# Side-chain substitutions in an antibody Fv against a DUF86 domain-containing protein

The site on this Bacteroidota DUF86 domain-containing protein mixed greasy helical surfaces with loops bearing acidic and other polar groups. A binder had to cover the former without burying the latter unpaired. All structures and binding outcomes were computed, and none was tested by experiment.

Target sequence: MSKREPHLLVGDIIESGLKILSYTESLSFEDFIQYGKTVDAVIRNFEIIGEAANRLPDEFKDLHPDIDWHRIRGFRNRIVHDYFGMIT

Starting Fv: VH: EVQLEESGGGLVTPGGSLRLSCAASGYSGFIQMMSWVRQTPEKRLEWVAFINELFGLRSYPDTVKGRFTISRDDAKNTLYLQMSSLQSEDTAMYYCTRHFFSGGFYWGRGTTLTVSS VL: QAVVTQESALTTSPGETVTLTCRSSTGAVTDGYIVNWVQEKPDHLFTGLIGANGKPAAGVPVRFSGSLIGGKAALTITGAQTEDEAIYFCALLYLTYLVFGGGTKLTVL

Here is the predicted structure of the unmutated complex.
Amino acid sequence: MSKREPHLLVGDIIESGLKILSYTESLSFEDFIQYGKTVDAVIRNFEIIGEAANRLPDEFKDLHPDIDWHRIRGFRNRIVHDYFGMIT
Amino acid sequence: EVQLEESGGGLVTPGGSLRLSCAASGYSGFIQMMSWVRQTPEKRLEWVAFINELFGLRSYPDTVKGRFTISRDDAKNTLYLQMSSLQSEDTAMYYCTRHFFSGGFYWGRGTTLTVSS
Amino acid sequence: QAVVTQESALTTSPGETVTLTCRSSTGAVTDGYIVNWVQEKPDHLFTGLIGANGKPAAGVPVRFSGSLIGGKAALTITGAQTEDEAIYFCALLYLTYLVFGGGTKLTVL
């Protein structure tokens, strides 16, 4: 695995997170789901977040016990379920 | 135009409970990045609760953890702060806030909580 | 928990450029932080000035800009005006933590 410094991996997480926010901030979920390219871009950025979180050393994650790192890693697979539940 | 309107503040005795509400409107984004922030009588700003839907997380500083709970009613687009075991140090003006990437850290006008014997 | 430190007060004159700074006790403010700047005016009127992109928010004058300088967050007002007299807070978001500075009272004379 690459040995990227933890603070750079956090920077990658934040950069991708800000992209997700910028892609979605003008959209309702109903409209968002209709734009396949935008959905793909959001999913890709959640994958980048998950990979960066997976590459963080356990000792770094132990310094942040309030963060559910497993949830961050897996959130992309749940995006449709979470927002579908909000609609119904 | 983004609008955040807080309500539910008042006078409470120590040990009491109160729920604040924030009606939100005027924006479209479905990933909610929202918080409750208070300004103490000493004019210090402190966050007291944060919903980070980007990561599916809710967080609180140690000073209120276990006593305050943030939640949302998505159908009403309303943010809540349930407060219990209130102490005199909780006296403050409480603000509902929303973060946007493109340049917004939007604030309501606030609601006052006074905790006094 | 981090302590975020700002200048307690600064004085400037109309037309001058002034920079307010925001430092974290835990180290340099890096790309892992989301930095916001907020203006407080009477009566308890809070206006977000600078969002995550470092640019002024919609409706905020272009004379306001945000940056990272020397491991600190910075708010620069290029060509200060008398209506800029206010209290300015920085807010540093690091993953789950949102911490405010103590605020800088800006006087424009």

Numbering was sequential along each chain, not by an antibody scheme. Binder residues are marked VH or VL. Each variant was built on and compared with the template, the best design up to that point.

## Variant 1

Against the starting template, the variant with VH Phe55Leu, VH Phe101Leu and VL Tyr94Ile was predicted to bind more weakly. VH Leu55 only grazed target Ile13, Ile49 and Ile72, where the ring had packed. VH Leu101 lost target Ser22, and VL Ile94 lost target Val10 and His64. Replacing aromatic rings plausibly left too little surface covered, although no substitution could be singled out.

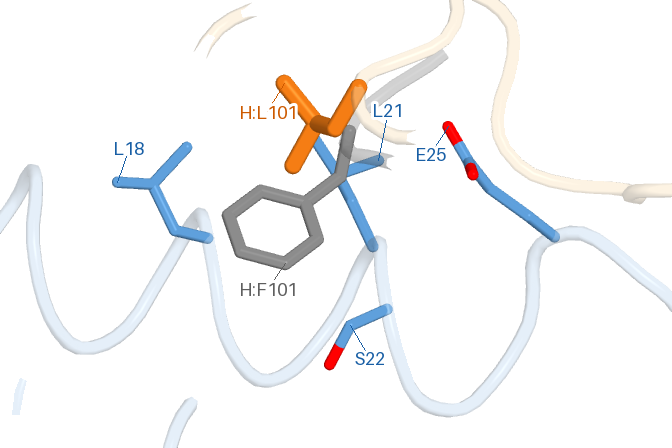
VH Phe101Leu beside target Leu18, Leu21, Ser22 and Glu25, with the old side chain gray, the new one orange and target residues blue. The close-ups each come from a single predicted structure, whose polar contacts are dashed; the discussion ignores those that don't recur across predictions.

## Variant 2

The predicted binding verdict for VL Tyr97Gln was steady. The tyrosine had only brushed target His64 and Asp66, and glutamine still brushed Asp66. The position apparently contributed little in this template, which was retained.

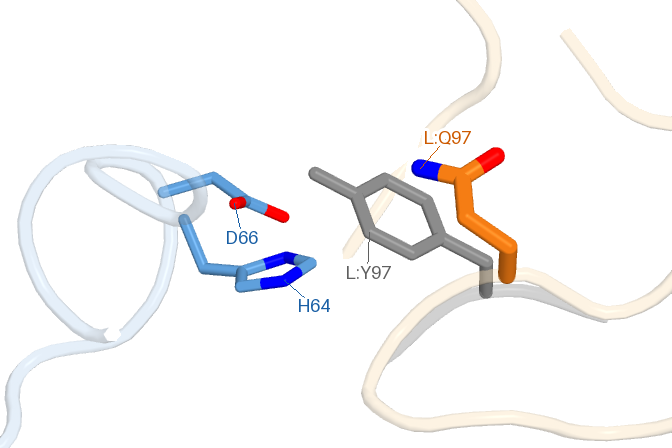
VL Tyr97Gln beside target His64 and Asp66.

## Variant 3

With VH Phe55Tyr, predicted binding worsened sharply, and the Fv could not be placed reliably. The phenylalanine had lain against target Ile13, Ile49 and Ile72. These side chains offer no hydrogen-bond partner, so the added hydroxyl was probably costly to bury.

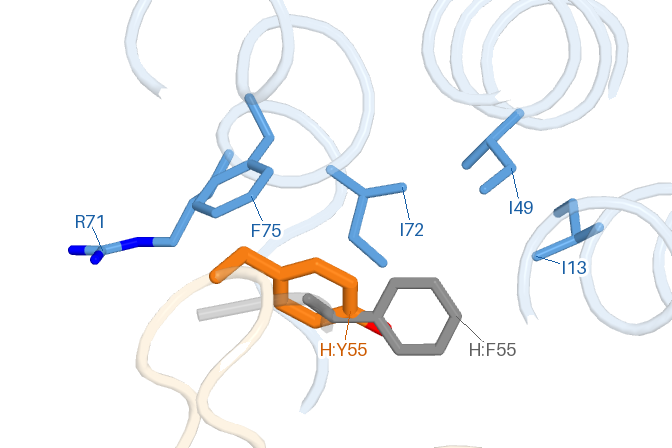
VH Phe55Tyr overlaid on the template pose, near target Ile13, Ile49 and Ile72.

## Variant 4

There was reason to expect that VH Gly29Arg, VH Ser102Phe and VL Ile34Asn together made binding much weaker. No dependable pose emerged. In the template, the VH Gly29 backbone and VH Ser102 had hydrogen-bonded to target Glu25, while VL Ile34 had covered target Ile14 and Leu18. Bulk may have disrupted the polar contacts, or the amide may have suited the greasy patch poorly.

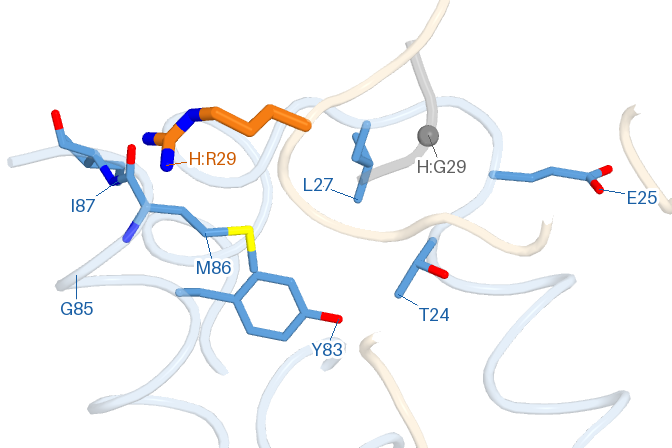
VH Gly29Arg overlaid on the template pose, near target Thr24, Glu25 and Leu27.

## Variant 5

The VL Leu95Ile variant and the template were predicted to bind about equally. Isoleucine kept target Ile67 and exchanged Val10 for Trp69, while VL Asp31 gained target Gly11. One hydrophobic contact seemed to offset another, and the leucine was kept.

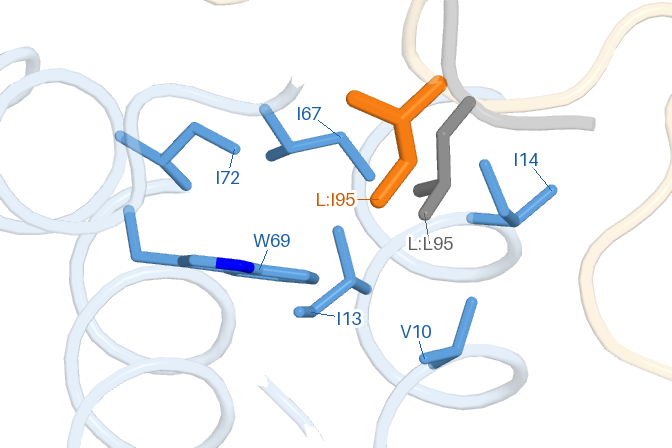
VL Leu95Ile beside target Val10, Ile67 and Trp69.

## Variant 6

For VH Phe30His, the computed verdict was much worse binding, with no credible pose. The phenylalanine had nestled among target Thr24, Ser28, Phe29 and Phe32. The smaller, more polar imidazole was probably a poor match for this partly aromatic cluster.

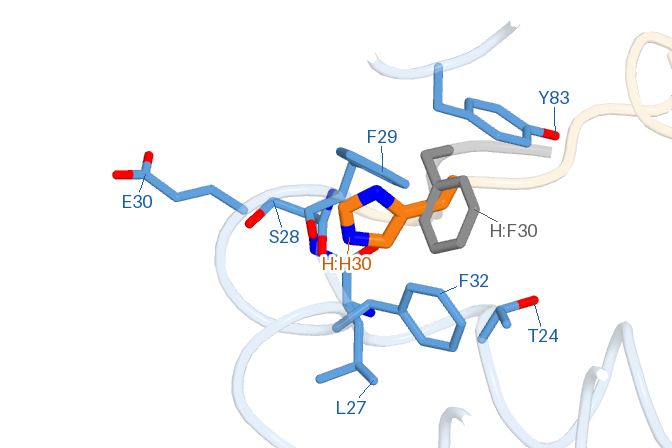
VH Phe30His overlaid on the template pose, near target Thr24, Ser28, Phe29 and Phe32.

## Variant 7

Predicted binding with VH Ser28Thr, VH Glu53Thr and VL Gly32Leu worsened. VH Thr28 gave up serine's packing against target Ser26 and Leu27, and VH Thr53 lost glutamate's faint contact with target Phe75 and Tyr83. VL Leu32 settled on target Ile14, which glycine had only skimmed. The backbone hydrogen bond from VH Gly29 to target Glu25 also disappeared, possibly outweighing the new packing.

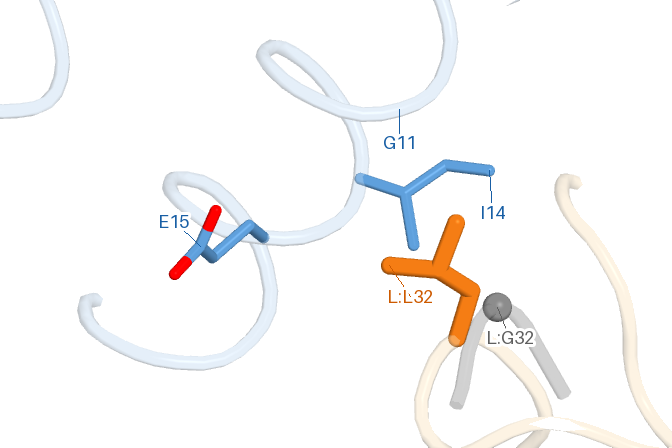
VL Gly32Leu beside target Gly11, Ile14 and Glu15, with the old binder overlaid on the new pose.

## Variant 8

VH Phe30Leu was expected to make binding weaker. Leucine still met target Thr24, Phe29 and Phe32, and reached Ile79 in place of Ser28. However, its neighbours lost contacts: VH Ser28 with target Leu27, VH Ile31 with target Thr24, and VH Gly29 its hydrogen bond to target Glu25. The phenyl ring thus appeared to position the whole CDR-H1 loop.

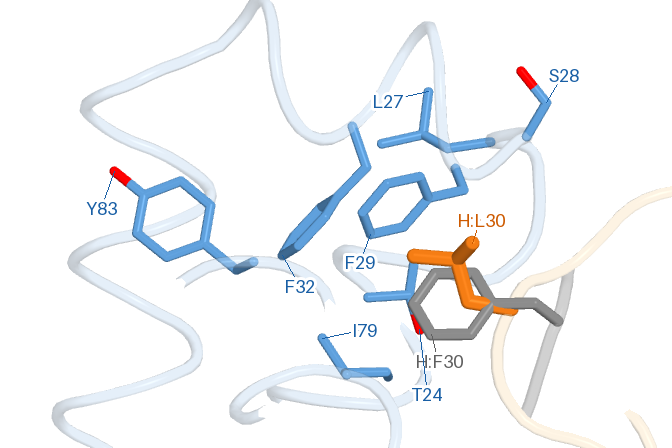
VH Phe30Leu beside target Thr24, Phe29, Phe32 and Ile79.

## Variant 9

Relative to the template, the VL Gly32Leu variant was predicted to bind more tightly. Glycine had hardly reached target Val10, Gly11 and Ile14, whereas leucine packed against Val10, plausibly filling a gap over this nonpolar helix face. VH Leu57 also gained target Asp68, although VL Ile34 lost target Ile14 and VL Leu95 lost target Val10. This variant became the template, showing that a useful substitution had been masked in variant 7.

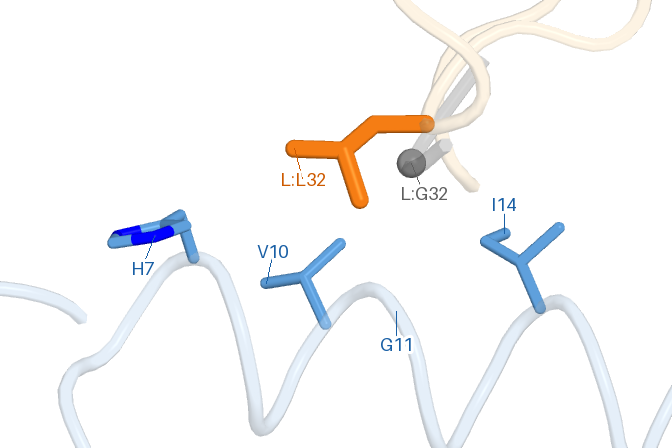
VL Gly32Leu beside target His7, Val10, Gly11 and Ile14.

## Variant 10

The modelled verdict for VH Ile31Phe, VH Gln32Tyr and VH Phe101Tyr was far poorer binding. VH Phe31 lost isoleucine's contact with target Thr24. VH Tyr32, unlike the glutamine, hydrogen-bonded to that threonine and packed on target Leu21, while VH Tyr101 preserved the phenylalanine's contacts. VL Tyr97 lost its packing on target His64. These changes did not account for so large a decline.

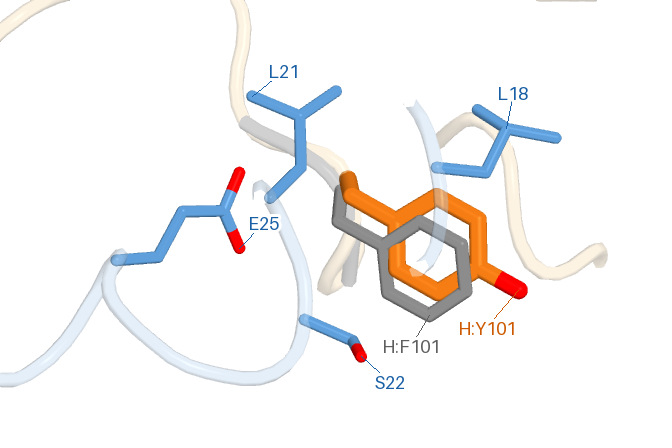
VH Phe101Tyr beside target Leu18, Leu21, Ser22 and Glu25.

## Variant 11

With VH Leu54Val, VH Phe55Leu and VH Phe101Tyr, predicted binding improved, and the variant became the template. VH Val54 kept target Gly17 and Leu21 but released Ile20 and Phe46, the latter now met by VH Ile31. VH Leu55 sat more loosely than phenylalanine against target Ile13, Ile49 and Ile72, and VH Gly56 lost its hydrogen bond to target Arg71. VH Tyr101 still covered target Leu18, Leu21 and Ser22, with its backbone bonded to Glu25. The contacts did not explain the gain, which could be assigned only to the combination.

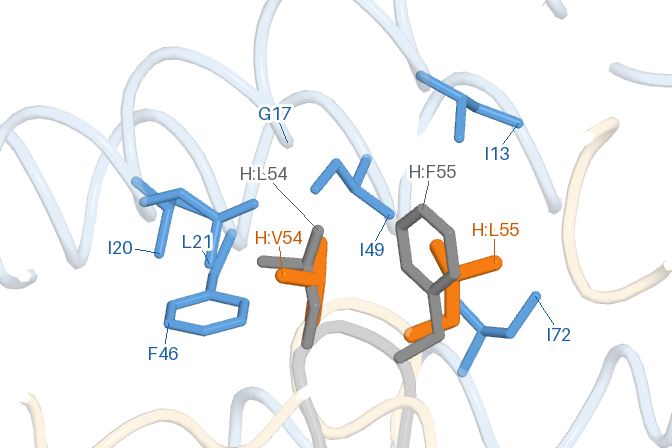
VH Leu54Val and VH Phe55Leu near target Ile13, Gly17, Leu21, Ile49 and Ile72.

## Variant 12

VH Phe30Pro, VH Gly56Ala and VL Leu93Ile together were expected to weaken binding greatly. VH Pro30 retained target Thr24, Phe29 and Phe32, but VH Ser28 lost its packing and VH Gly29 its bond to target Glu25. VH Ala56 packed on target Arg71, which glycine had grazed, and neither residue at VL 93 made a stable contact. The resemblance to variant 8 suggested that proline had disturbed CDR-H1, though it was not tested alone.

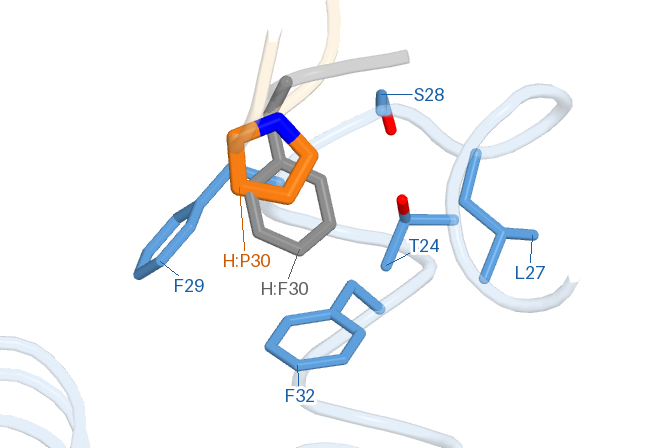
VH Phe30Pro beside target Thr24, Ser28, Phe29 and Phe32.

## Variant 13

Compared with the template, the VH Leu55Arg variant was predicted to bind far more weakly, and its placement was unreliable. Leucine had rested lightly near target Ile13, Ile49 and Ile72, which could not compensate a buried charge. Together with variant 3, this suggested that the pocket tolerated loose filling better than polarity.

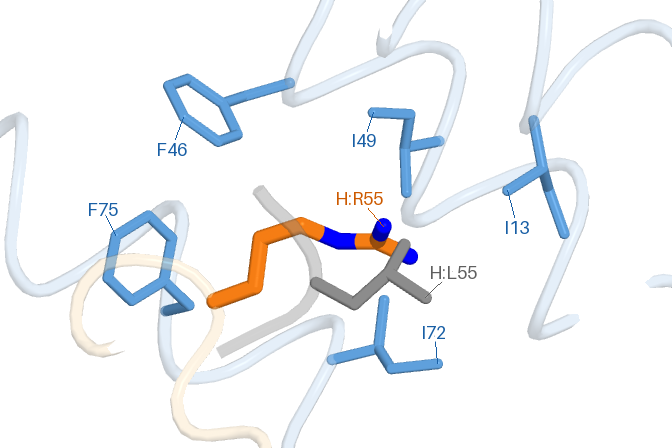
VH Leu55Arg overlaid on the template pose, near target Ile13, Ile49 and Ile72.

## Variant 14

The predicted verdict for VH Phe30Pro, VH Ile31Phe and VH Phe100Gly was much worse binding, without a trustworthy pose. The replaced residues had contacted, respectively, the target's Phe29 and Phe32 cluster, its Thr24 and Phe46, and its Glu25. Loss of VH Phe30 was a likely contributor, given the earlier variants at that position.

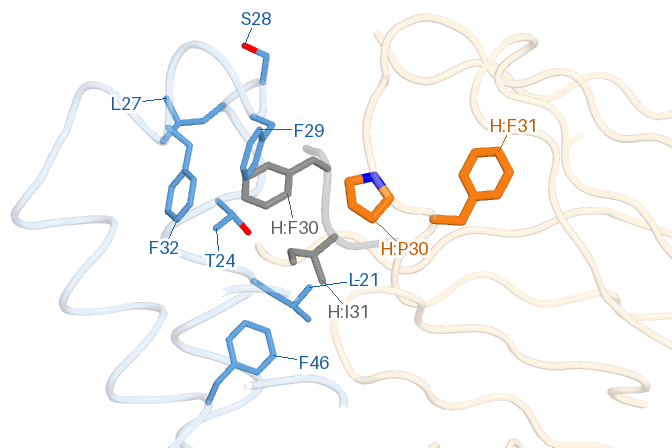
VH Phe30Pro and VH Ile31Phe overlaid on the template pose, near target Thr24, Phe29, Phe32 and Phe46.

## Variant 15

Predicted binding with VH Ile31Phe, VH Gly103Thr and VL Ile34Leu held about level, so the template stayed. VH Phe31 added target Ile20 and Phe75 to isoleucine's Thr24 and Phe46. However, VH Thr103 lost glycine's slight contact with target Glu25, VL Leu34 loosened on target Leu18, and VL Leu32 and Tyr94 left target Val10. Gains in VH may have cancelled losses in VL.

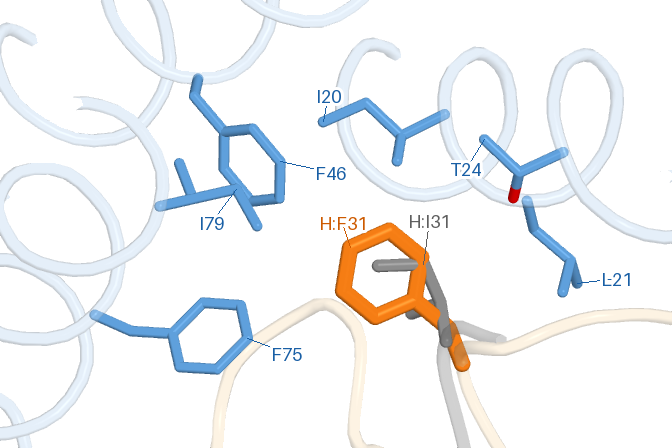
VH Ile31Phe beside target Ile20, Thr24, Phe46 and Phe75.

## Variant 16

There was reason to expect weaker binding from VH Ile31Phe, VH Gly56Ala and VH Phe100Gly. VH Phe31 again reached target Ile20, and VH Ala56 packed on target Arg71. Yet VH Gly100 only skimmed target Glu25, where the ring had packed, VH Leu57 lost target Asp68 and Arg71, and VH Glu53 lost target Phe75. These losses plausibly outweighed the gains, but the substitutions could not be separated.

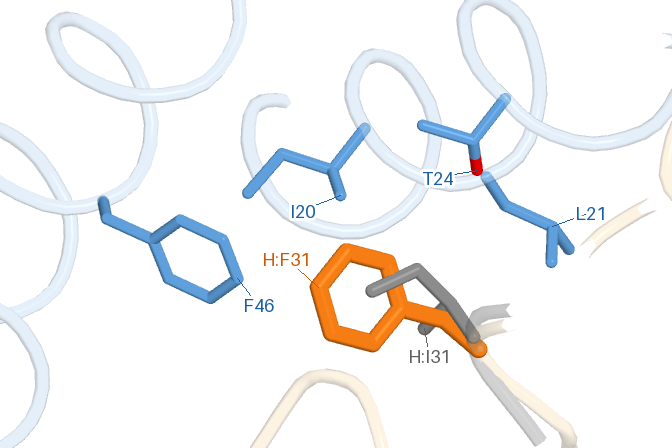
VH Ile31Phe beside target Ile20, Leu21, Thr24 and Phe46.

## Variant 17

The VH Ser28Thr variant and the template were predicted to bind similarly. Serine's packing on target Ser26 and Leu27 gave way to light contact along target Glu25 to Ser28. That packing appeared dispensable in this template, although the serine was retained.

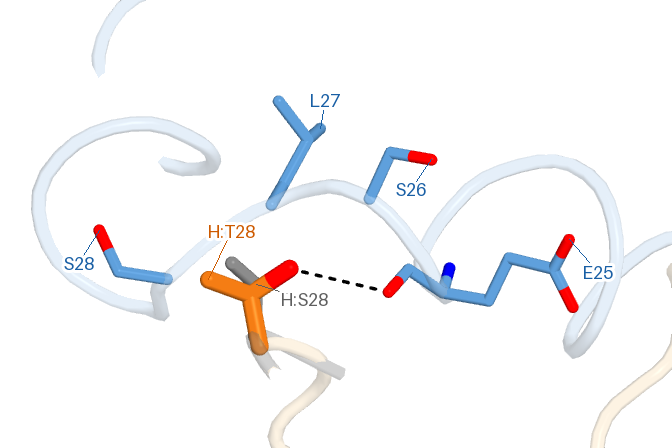
VH Ser28Thr beside target Glu25, Ser26, Leu27 and Ser28.

## Variant 18

The computed verdict for VH Gly56Leu was worse binding. Leucine packed against target Arg71 and Phe75, which glycine had only brushed, and its backbone hydrogen-bonded to Arg71. However, VH Glu53 lost target Phe75, and VL Tyr97 lost its hydrogen bond and packing with target His64. The added bulk may have shifted the Fv, trading distant contacts for local ones.

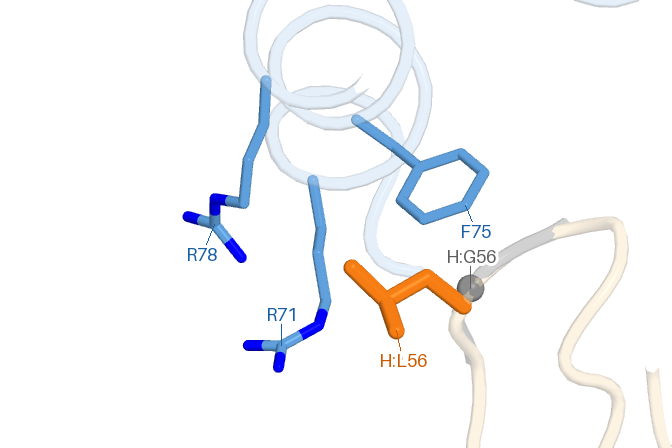
VH Gly56Leu beside target Arg71, Phe75 and Arg78.

## The resulting design

Variant 11 was the best overall, carrying VL Gly32Leu, VH Leu54Val, VH Phe55Leu and VH Phe101Tyr. Its interface was modelled with confidence, and it was predicted to bind far better than the starting Fv.

Final Fv: VH: EVQLEESGGGLVTPGGSLRLSCAASGYSGFIQMMSWVRQTPEKRLEWVAFINEVLGLRSYPDTVKGRFTISRDDAKNTLYLQMSSLQSEDTAMYYCTRHFYSGGFYWGRGTTLTVSS VL: QAVVTQESALTTSPGETVTLTCRSSTGAVTDLYIVNWVQEKPDHLFTGLIGANGKPAAGVPVRFSGSLIGGKAALTITGAQTEDEAIYFCALLYLTYLVFGGGTKLTVL

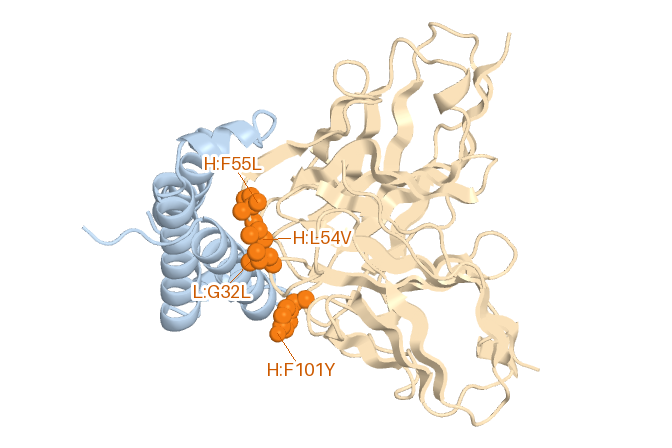
The final complex, with the target pale blue, the binder pale orange and side chains differing from the start as orange spheres.

## What the predictions favored

The predictions favored phenylalanine at VH 30, against target Phe29 and Phe32, and an intact hydrogen-bond network from VH Gly29, Tyr101 and Ser102 to target Glu25. The best designs covered target Leu18 and Leu21 with an aromatic ring at VH 101, supported by aliphatic residues at VH 54 and VL 34. Leucine at VL 32, over target Val10, was the only substitution that improved predicted binding alone. VH 55 called for a nonpolar side chain facing the target's isoleucines, while leucine or isoleucine at VL 95 served against target Ile67.

The predictions disfavored replacing VH Phe30, placing a hydroxyl or charge at VH 55, and enlarging VH Gly56. Added local packing was no advantage when contacts elsewhere were lost.